Side-chain changes in an antibody Fv modelled against 3-isopropylmalate dehydratase

A loop tryptophan is the most distinctive residue of the site considered here, on 3-isopropylmalate dehydratase from Aquificaceae. None of the antibodies was made or assayed, and all structures and binding effects are predictions.

Target sequence: MKVKGDVVKEILEELKSLPFVEEVYITSPREGADVGLLIKGRGKASERIHDINTAVNSVATSSDNPEEWVFVSWEWEEVEGR

Starting Fv: VH: QVQLQESGPGLVAPSQSLSITCTVSGFFLMVSHYNWVRQPPGKGLEWLGMINIFGKEYYNSALKSRLSISKDNSKSQVFLKMNSLHTDDTARYYCARMAGRHFQYWGQGTTVTVSS VL: DIVLTQSPASLSASVGETVTITCRASGNINEKIAWYQQKQGKSPQLLVYYATKLKDGVPSRFSGSGSGTQYSLKINSLQPDDFGSYYCQHRALGPTFGGGTKLEIK

A model of the two together, with the target as the first chain:
């Protein structure tokens, strides 16, 4: 069974692998989530939602036991950068 | 904002199959998990199953052999199929979207009556 | 599987009274419980999540409490709009619901 900290670490790695993501910070969770994230990167939120949710949930919901899932809330901040 | 609307057949004969469609607007299907919940007349809520963001399905173990959930992201629709209907399957059927660990968004529900 | 037992099944009360609805789990659920209100002919509406946290916009006269296997929803100073059915629910994924409590005007 993966612990919450291990799942969060993998999520950060998946997010940082996205070409438009510059920085990811752990924040206070929202809407009853287990963990919150602030994701900074290039582009508009509407353009990035799909790829961000795919990266997050490929890890967060990977277990066949739903009790092991980690619920993530995330916020986006558009930045200039490479 | 997010709206969910169920549509179904209304009246269905015993032993036949039920198909219900949940149409989602104001939100992309790809960003959440969608659930089916039913409520027989005058009774409580019963969870039927869920489809996650990637299309993986989870079912109530007591009903699993009769249930199928699927979705079409391009149409923003989630589908419920239930086979081998009994009169006990008469209920209002809801689709619901999770926000965190709870169901914040519910459709208005659609009533299905199983009767000869 | 965890079973949720709600009590009472029905409850009559007057406007201005304080009522408490309970939900007992067959095993420890670590405060992973939500409470819903359902008015006649309407969809359920979330009131409380994680046992004690009020959804935004829910009046402060509603409160949730409990730990382990015992949980409660308390409604202070009942208003006419509070009558209806109340359900507890464990887990967002593979949830189970309590049997419900119908709150009726006396």
């Amino acid at each position: 069974m993966k612990v919450k900290g291990d799942v969060v670490k993998e999520i950060l790695e998946e997010l940082k692998s996205l070409p438009f993501v510059e920085e990811v910070y752990i924040t206070s969770p929202r809407e009853g989530a287990d963990v919150g994230l602030l994701i900074k990167g290039r582009g508009k939120a509407s353009e990035r939602i799909h790829d961000i949710n795919t990266a997050v949930n490929s890890v967060a919901t990977s277990s066949d036991n739903p009790e092991e899932w980690v619920f993530v809330s995330w916020e986006w901040e558009e930045v200039e950068g490479r | 904002q997010v709206q969910l609307q169920e549509s179904g057949p209304g009246l269905v004969a015993p032993s036949q199959s039920l198909s219900i469609t949940c149409t989602v607007s104001g939100f992309f299907l790809m960003v959440s998990h969608y659930n089916w919940v039913r409520q027989p007349p005058g009774k409580g809520l019963e969870w039927l199953g869920m489809i996650n963001i990637f299309g993986k399905e989870y079912y109530n173990s007591a009903l699993k052999s009769r249930l199928s959930i699927s979705k079409d992201n391009s149409k923003s629709q989630v589908f419920l199929k239930m086979n081998s209907l009994h009169t006990d399957d008469t209920a209002r059927y809801y689709c619901a979207r999770m926000a965190g660990r709870h169901f914040q968004y519910w459709g208005q529900g659609t009533t299905v009556t199983v009767s000869s | 599987d965890i079973v949720l037992t709600q009590s009472p099944a029905s409850l009559s009360a007057s406007v201005g009274e304080t009522v408490t609805i309970t939900c007992r789990a067959s095993g420890n659920i670590n405060e992973k419980i939500a409470w819903y209100q359902q008015k006649q002919g309407k969809s359920p509406q979330l009131l409380v999540y994680y046992a004690t946290k009020l959804k935004d916009g829910v009046p402060s006269r509603f409160s949730g409490s409990g730990s382990g296997t015992q949980y409660s929803l308390k409604i202070n100073s009942l208003q006419p709009d509070d009558f209806g059915s109340y359900y507890c629910q464990h887990r967002a994924l593979g949830p189970t619901f309590g049997g419900g409590t119908k709150l009726e005007i006396k």

Residues are numbered sequentially along each chain, not by an antibody scheme. Each round made one change to the template, the best design up to that point. The starting Fv had no reliable pose on the target.

Round 1 made heavy-chain R101T in CDR-H3, and predicted affinity was lower. A long, positive side chain became short and neutral, but neither version docked convincingly, so no contact could be blamed.

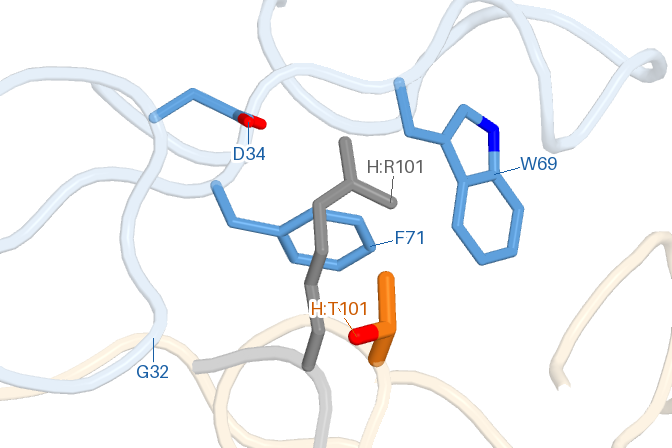
Heavy-chain R101T, with the old side chain in gray, the new one in orange and target Gly32, Asp34, Trp69 and Phe71 in blue. The close-ups each come from a single predicted structure, whose polar contacts are dashed; the discussion ignores those that don't recur across predictions.

With heavy-chain Y58S in CDR-H2, round 2 weakened the modelled interaction. Serine kept a hydroxyl but gave up the aromatic ring, a possible loss of packing surface, although the pose remained uncertain.

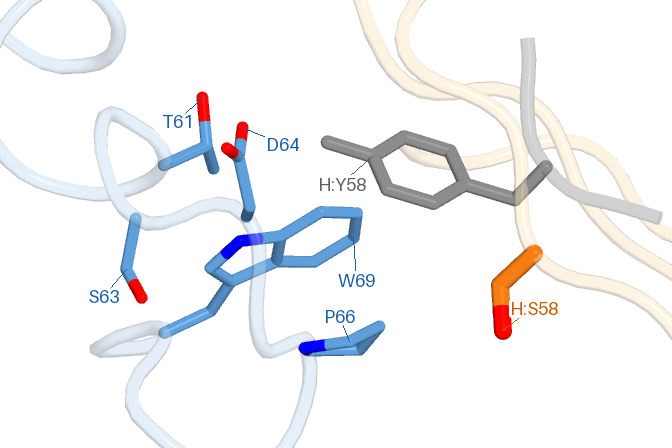
Heavy-chain Y58S with target Thr61, Ser63, Asp64, Pro66 and Trp69.

Light-chain L93F, in CDR-L3, left predicted affinity about the same in round 3. The larger hydrophobic side chain did not settle the Fv into a pose.

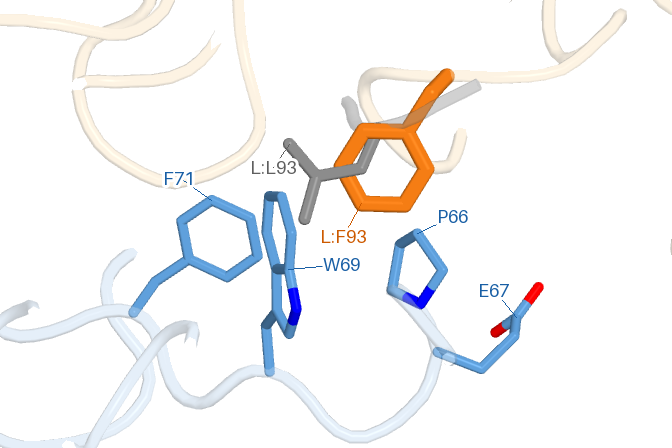
Light-chain L93F with target Pro66, Glu67, Trp69 and Phe71.

Round 4 introduced heavy-chain G100R, which was less likely to bind, by the model. It added bulk and charge to CDR-H3, but without a dependable pose the cause was unclear.

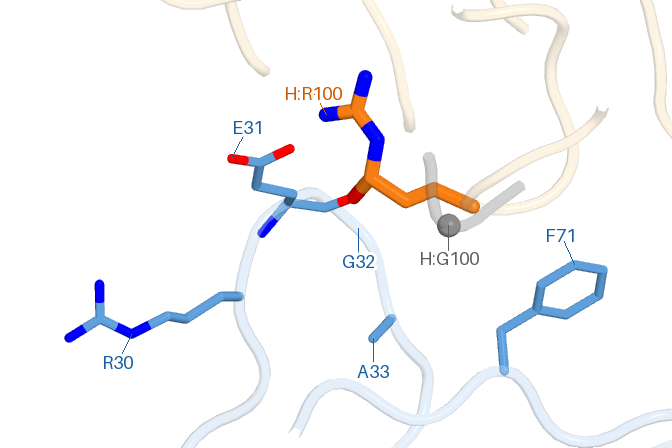
Heavy-chain G100R with target Arg30, Glu31, Gly32, Ala33 and Phe71.

In round 5, heavy-chain R101Y lowered predicted affinity. Docking was still unresolved. Tyrosine and threonine had now both fallen short here, suggesting that arginine offered something these neutral side chains lacked.

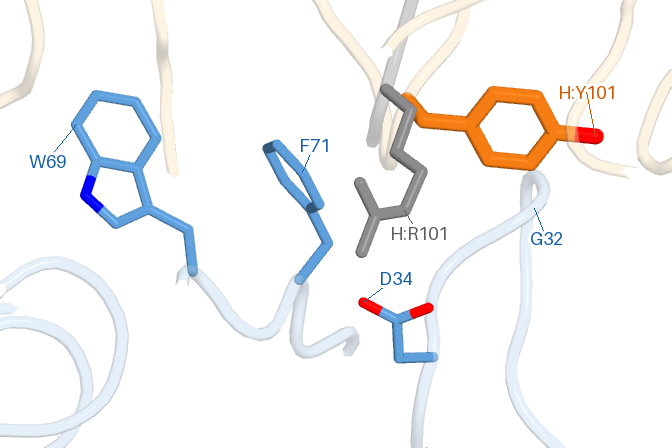
Heavy-chain R101Y with target Gly32, Asp34, Trp69 and Phe71.

Round 6 placed M98F in heavy-chain CDR-H3, and the modelled interaction got weaker. A rigid ring replaced a flexible side chain, with no trustworthy contacts to explain the result.

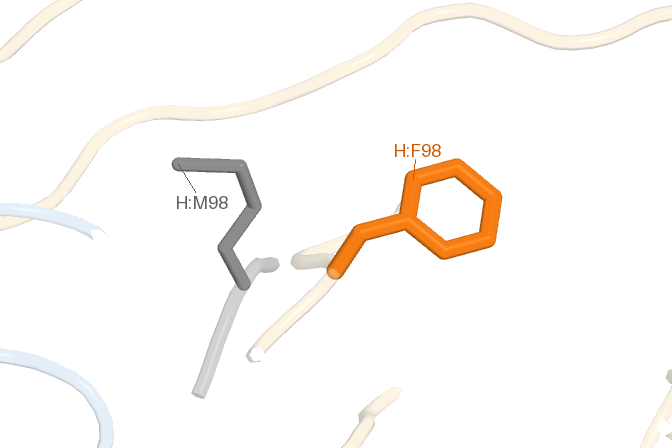
Heavy-chain M98F, with the old binder laid onto the new pose and no target residue close enough to draw.

Heavy-chain H33F, in CDR-H1, made the Fv more likely to bind, by the model, in round 7. A credible pose appeared, with the new phenylalanine packed against target Thr61 and Trp69. A nonpolar ring probably suited the threonine methyl and the tryptophan ring better than the polar histidine had. This design became the template.

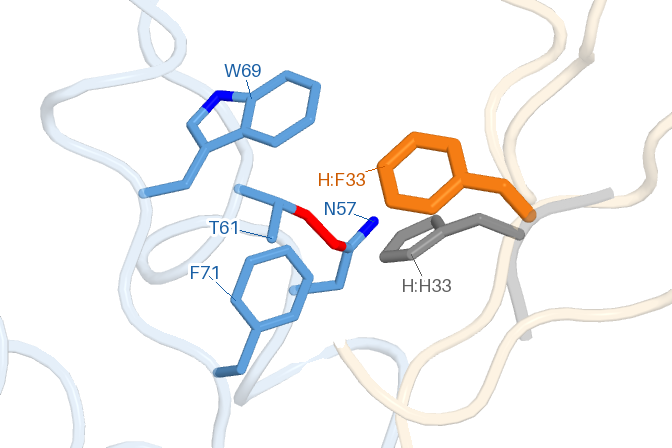
Heavy-chain H33F with target Asn57, Thr61, Trp69 and Phe71.

Round 8 tried heavy-chain G100F, and predicted affinity was essentially unchanged. Glycine had only grazed target Phe71, whereas phenylalanine lay against Glu31, Ala33, Phe71, Val72 and Ser73, and heavy-chain Gln104 gained a hydrogen bond to target Glu31. However, heavy-chain Phe28 lost its backbone hydrogen bond to target Asn53, and heavy-chain Leu29 and Val31 lost their packing on target Trp74 and Val56, respectively. Gains in one loop apparently offset losses in another, and the template was kept.

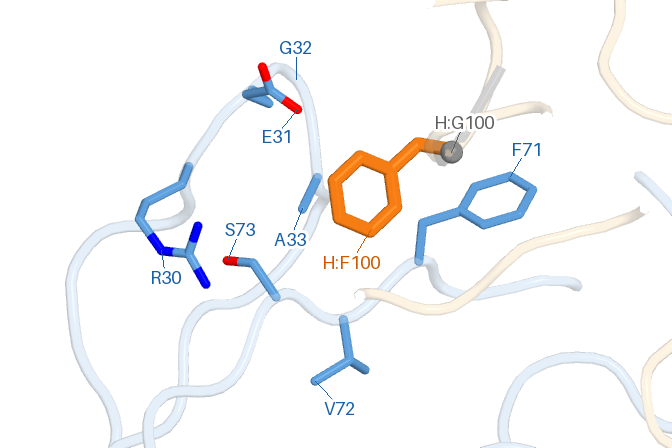
Heavy-chain G100F with target Arg30, Glu31, Gly32, Ala33, Phe71, Val72 and Ser73.

In round 9, heavy-chain F54L in CDR-H2 gave a much higher predicted affinity. Leucine packed on the same target helix residues as phenylalanine had, Thr54, Asn57 and Ser58, and the differences lay in heavy-chain CDR-H1. There Leu29 gained a backbone hydrogen bond to target Arg30, Met30 packed on that arginine, and Val31 traded target Val56 for Phe71. Backbone hydrogen bonds from heavy-chain Phe28 to target Asn53 and from heavy-chain Leu29 to target Trp74 were lost, although Leu29 and Trp74 were paired main chain to main chain in the new pose. The smaller side chain may have fitted the helix better and let the neighbouring loop reseat. The template now carried H33F+F54L.

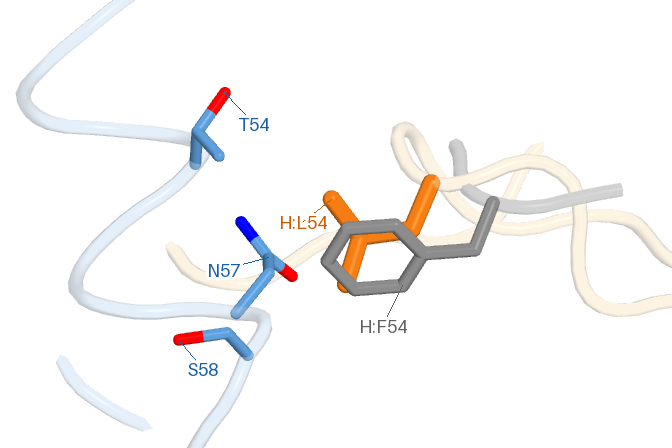
Heavy-chain F54L with target Thr54, Asn57 and Ser58.

Round 10 made heavy-chain F28L in CDR-H1, and the modelled interaction became far weaker. Phenylalanine had merely brushed target Ile49, Asn53 and Trp74, while leucine formed a backbone hydrogen bond to Asn53. Heavy-chain Leu29 and Met30 lost their hold on target Arg30, and the main-chain pairing of Leu29 with target Trp74 gave way to a different hydrogen bond. New contacts from heavy-chain Met30 to target Val72 and heavy-chain Val31 to target Asn57 did not compensate. The ring may have been supporting the shape of the loop.

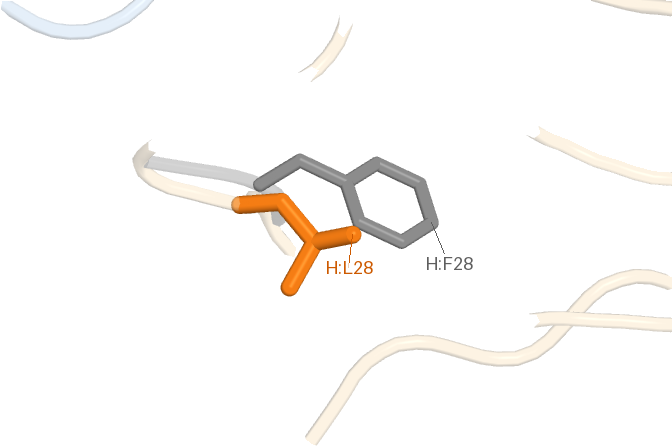
Heavy-chain F28L, with no target residue near enough to be shown.

Heavy-chain A99Y, in CDR-H3, sharply lowered predicted affinity in round 11. Alanine had made slight contact with target Phe71, and tyrosine packed on Glu31 instead. Heavy-chain Leu29 and Met30 again let go of target Arg30, and the pairing with target Trp74 was lost. The bulky ring probably displaced CDR-H1 from its seat.

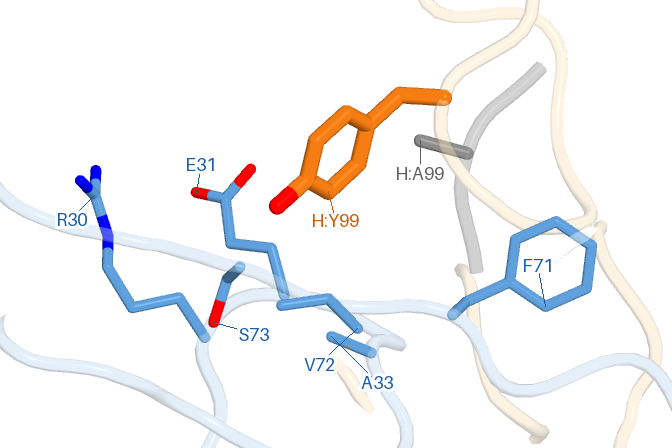
Heavy-chain A99Y with target Arg30, Glu31, Ala33, Phe71, Val72 and Ser73.

After heavy-chain H102Y in round 12, the Fv was less likely to bind, by the model. This CDR-H3 histidine had hydrogen-bonded to the backbone of target Glu31, whereas tyrosine made no lasting contact, perhaps because its hydroxyl lay too far out. A new hydrogen bond from heavy-chain Arg101 to the backbone of target Trp69 did not make up the difference.

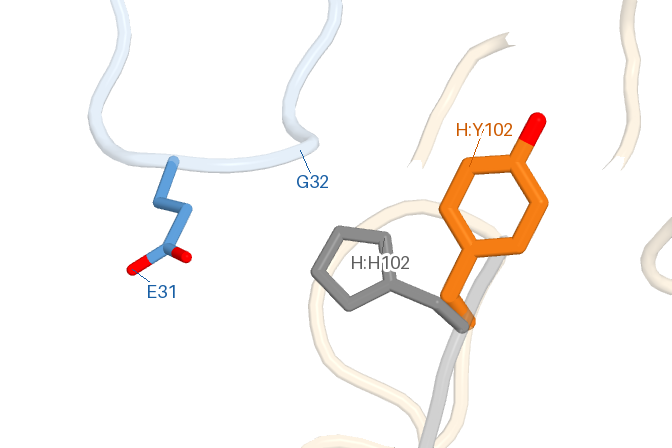
Heavy-chain H102Y with target Glu31 and Gly32.

Round 13 brought light-chain L93P and a weaker modelled interaction. Leucine had packed on target Pro66 and Trp69, but proline hardly reached Pro66. Light-chain Ala92 also left target Phe71, and heavy-chain His102 lost its bond to target Glu31, although heavy-chain Met30 gained packing on target Ala33 and heavy-chain Asn52 a hydrogen bond to target Thr61. Since phenylalanine had been neutral here, albeit without a reliable pose, proline's short reach or constrained backbone was the likely problem.

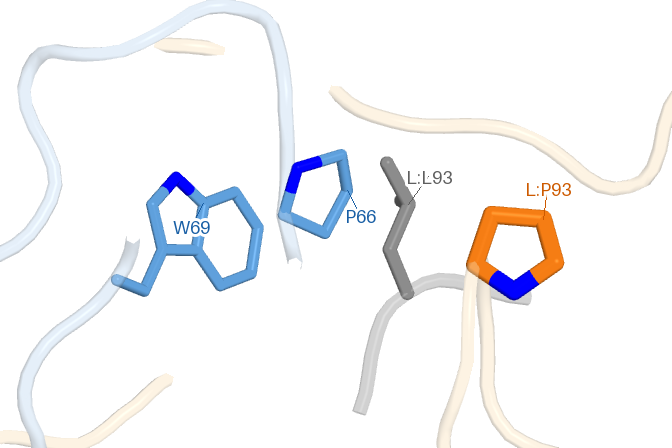
Light-chain L93P with target Pro66 and Trp69.

In round 14, heavy-chain R101K reduced predicted affinity. Like arginine, lysine formed a salt bridge with target Asp34 and packed on Phe71. Light-chain Lys32 gained a salt bridge with target Glu67, while heavy-chain Met30 lost its packing on target Glu31. These contacts did not clearly explain the decline. With all three replacements behind arginine, its flat guanidinium group may have mattered beyond its charge.

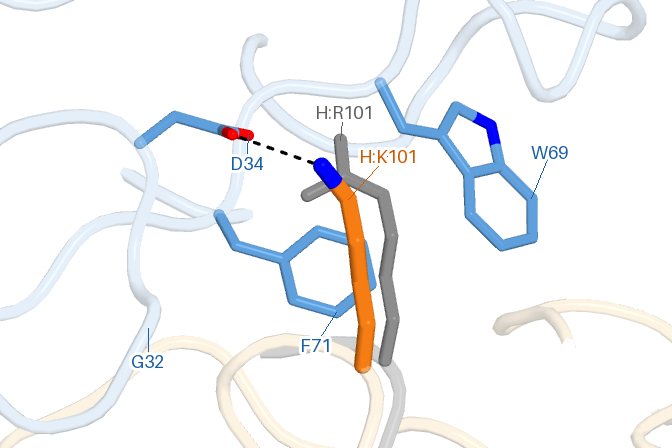
Heavy-chain R101K with target Gly32, Asp34, Trp69 and Phe71.

Heavy-chain F28N, in round 15, was much less likely to bind, by the model. Asparagine still skimmed target Ile49 and Asn53 but no longer reached Trp74. Heavy-chain Phe27 gained packing on target Ala45, yet heavy-chain Leu29 and Met30 lost target Arg30, and heavy-chain Val31 lost target Phe71. A polar and a hydrophobic replacement had both unsettled CDR-H1, which pointed to a structural role for the aromatic ring.

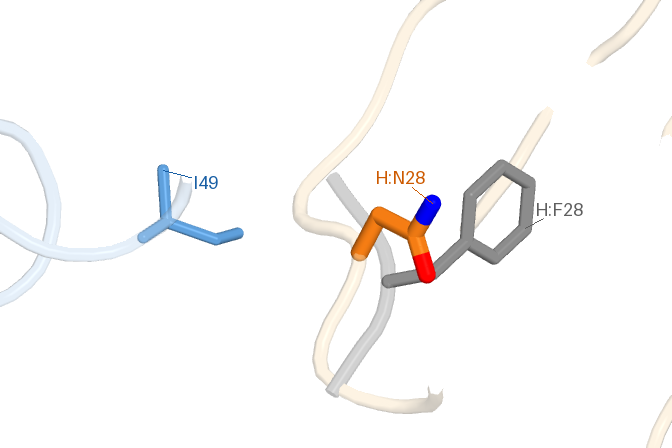
Heavy-chain F28N with target Ile49.

The best design overall was heavy-chain H33F+F54L. Its predicted affinity was far higher than that of the starting Fv, and its interface was modelled with moderate confidence.

Final Fv: VH: QVQLQESGPGLVAPSQSLSITCTVSGFFLMVSFYNWVRQPPGKGLEWLGMINILGKEYYNSALKSRLSISKDNSKSQVFLKMNSLHTDDTARYYCARMAGRHFQYWGQGTTVTVSS VL: DIVLTQSPASLSASVGETVTITCRASGNINEKIAWYQQKQGKSPQLLVYYATKLKDGVPSRFSGSGSGTQYSLKINSLQPDDFGSYYCQHRALGPTFGGGTKLEIK

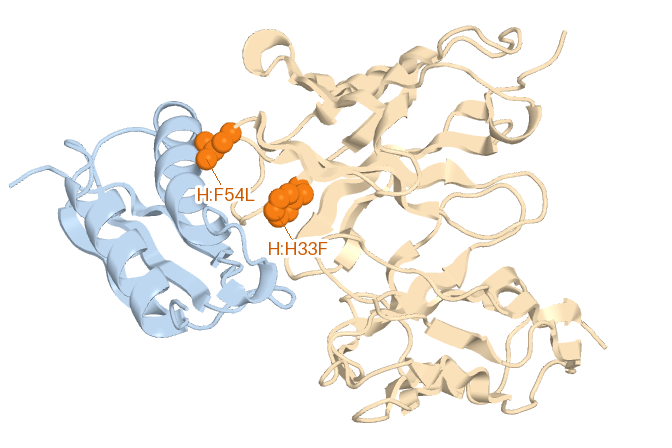
The final complex, with the target in pale blue, the binder in pale orange and the side chains that differ from the start as orange spheres.

Taken together, the predictions favored hydrophobic cover for target Trp69 and Phe71. Heavy-chain Phe33 and light-chain Ala92 packed on both, and heavy-chain Met50 and Tyr58 and light-chain Leu93 also met the tryptophan. Against the target helix, they favored aliphatic side chains, heavy-chain Ile53 and Leu54. Heavy-chain Leu29 and Val31 paired their backbones with target Trp74 and Val72, while heavy-chain Met30 packed on target Arg30, an arrangement that seemed to need phenylalanine at heavy-chain position 28. The acidic target loop was served by heavy-chain Arg101 at Asp34, and by hydrogen bonds from heavy-chain His102 and Gln104 to Glu31.

The predictions disfavored a bulky ring at heavy-chain position 99, proline at light-chain position 93, and the replacements tried for heavy-chain Phe28, Tyr58, Met98, Arg101 and His102. At heavy-chain position 100, neither arginine nor phenylalanine improved on glycine. Added contacts brought no predicted gain when they cost CDR-H1 its grip on the target.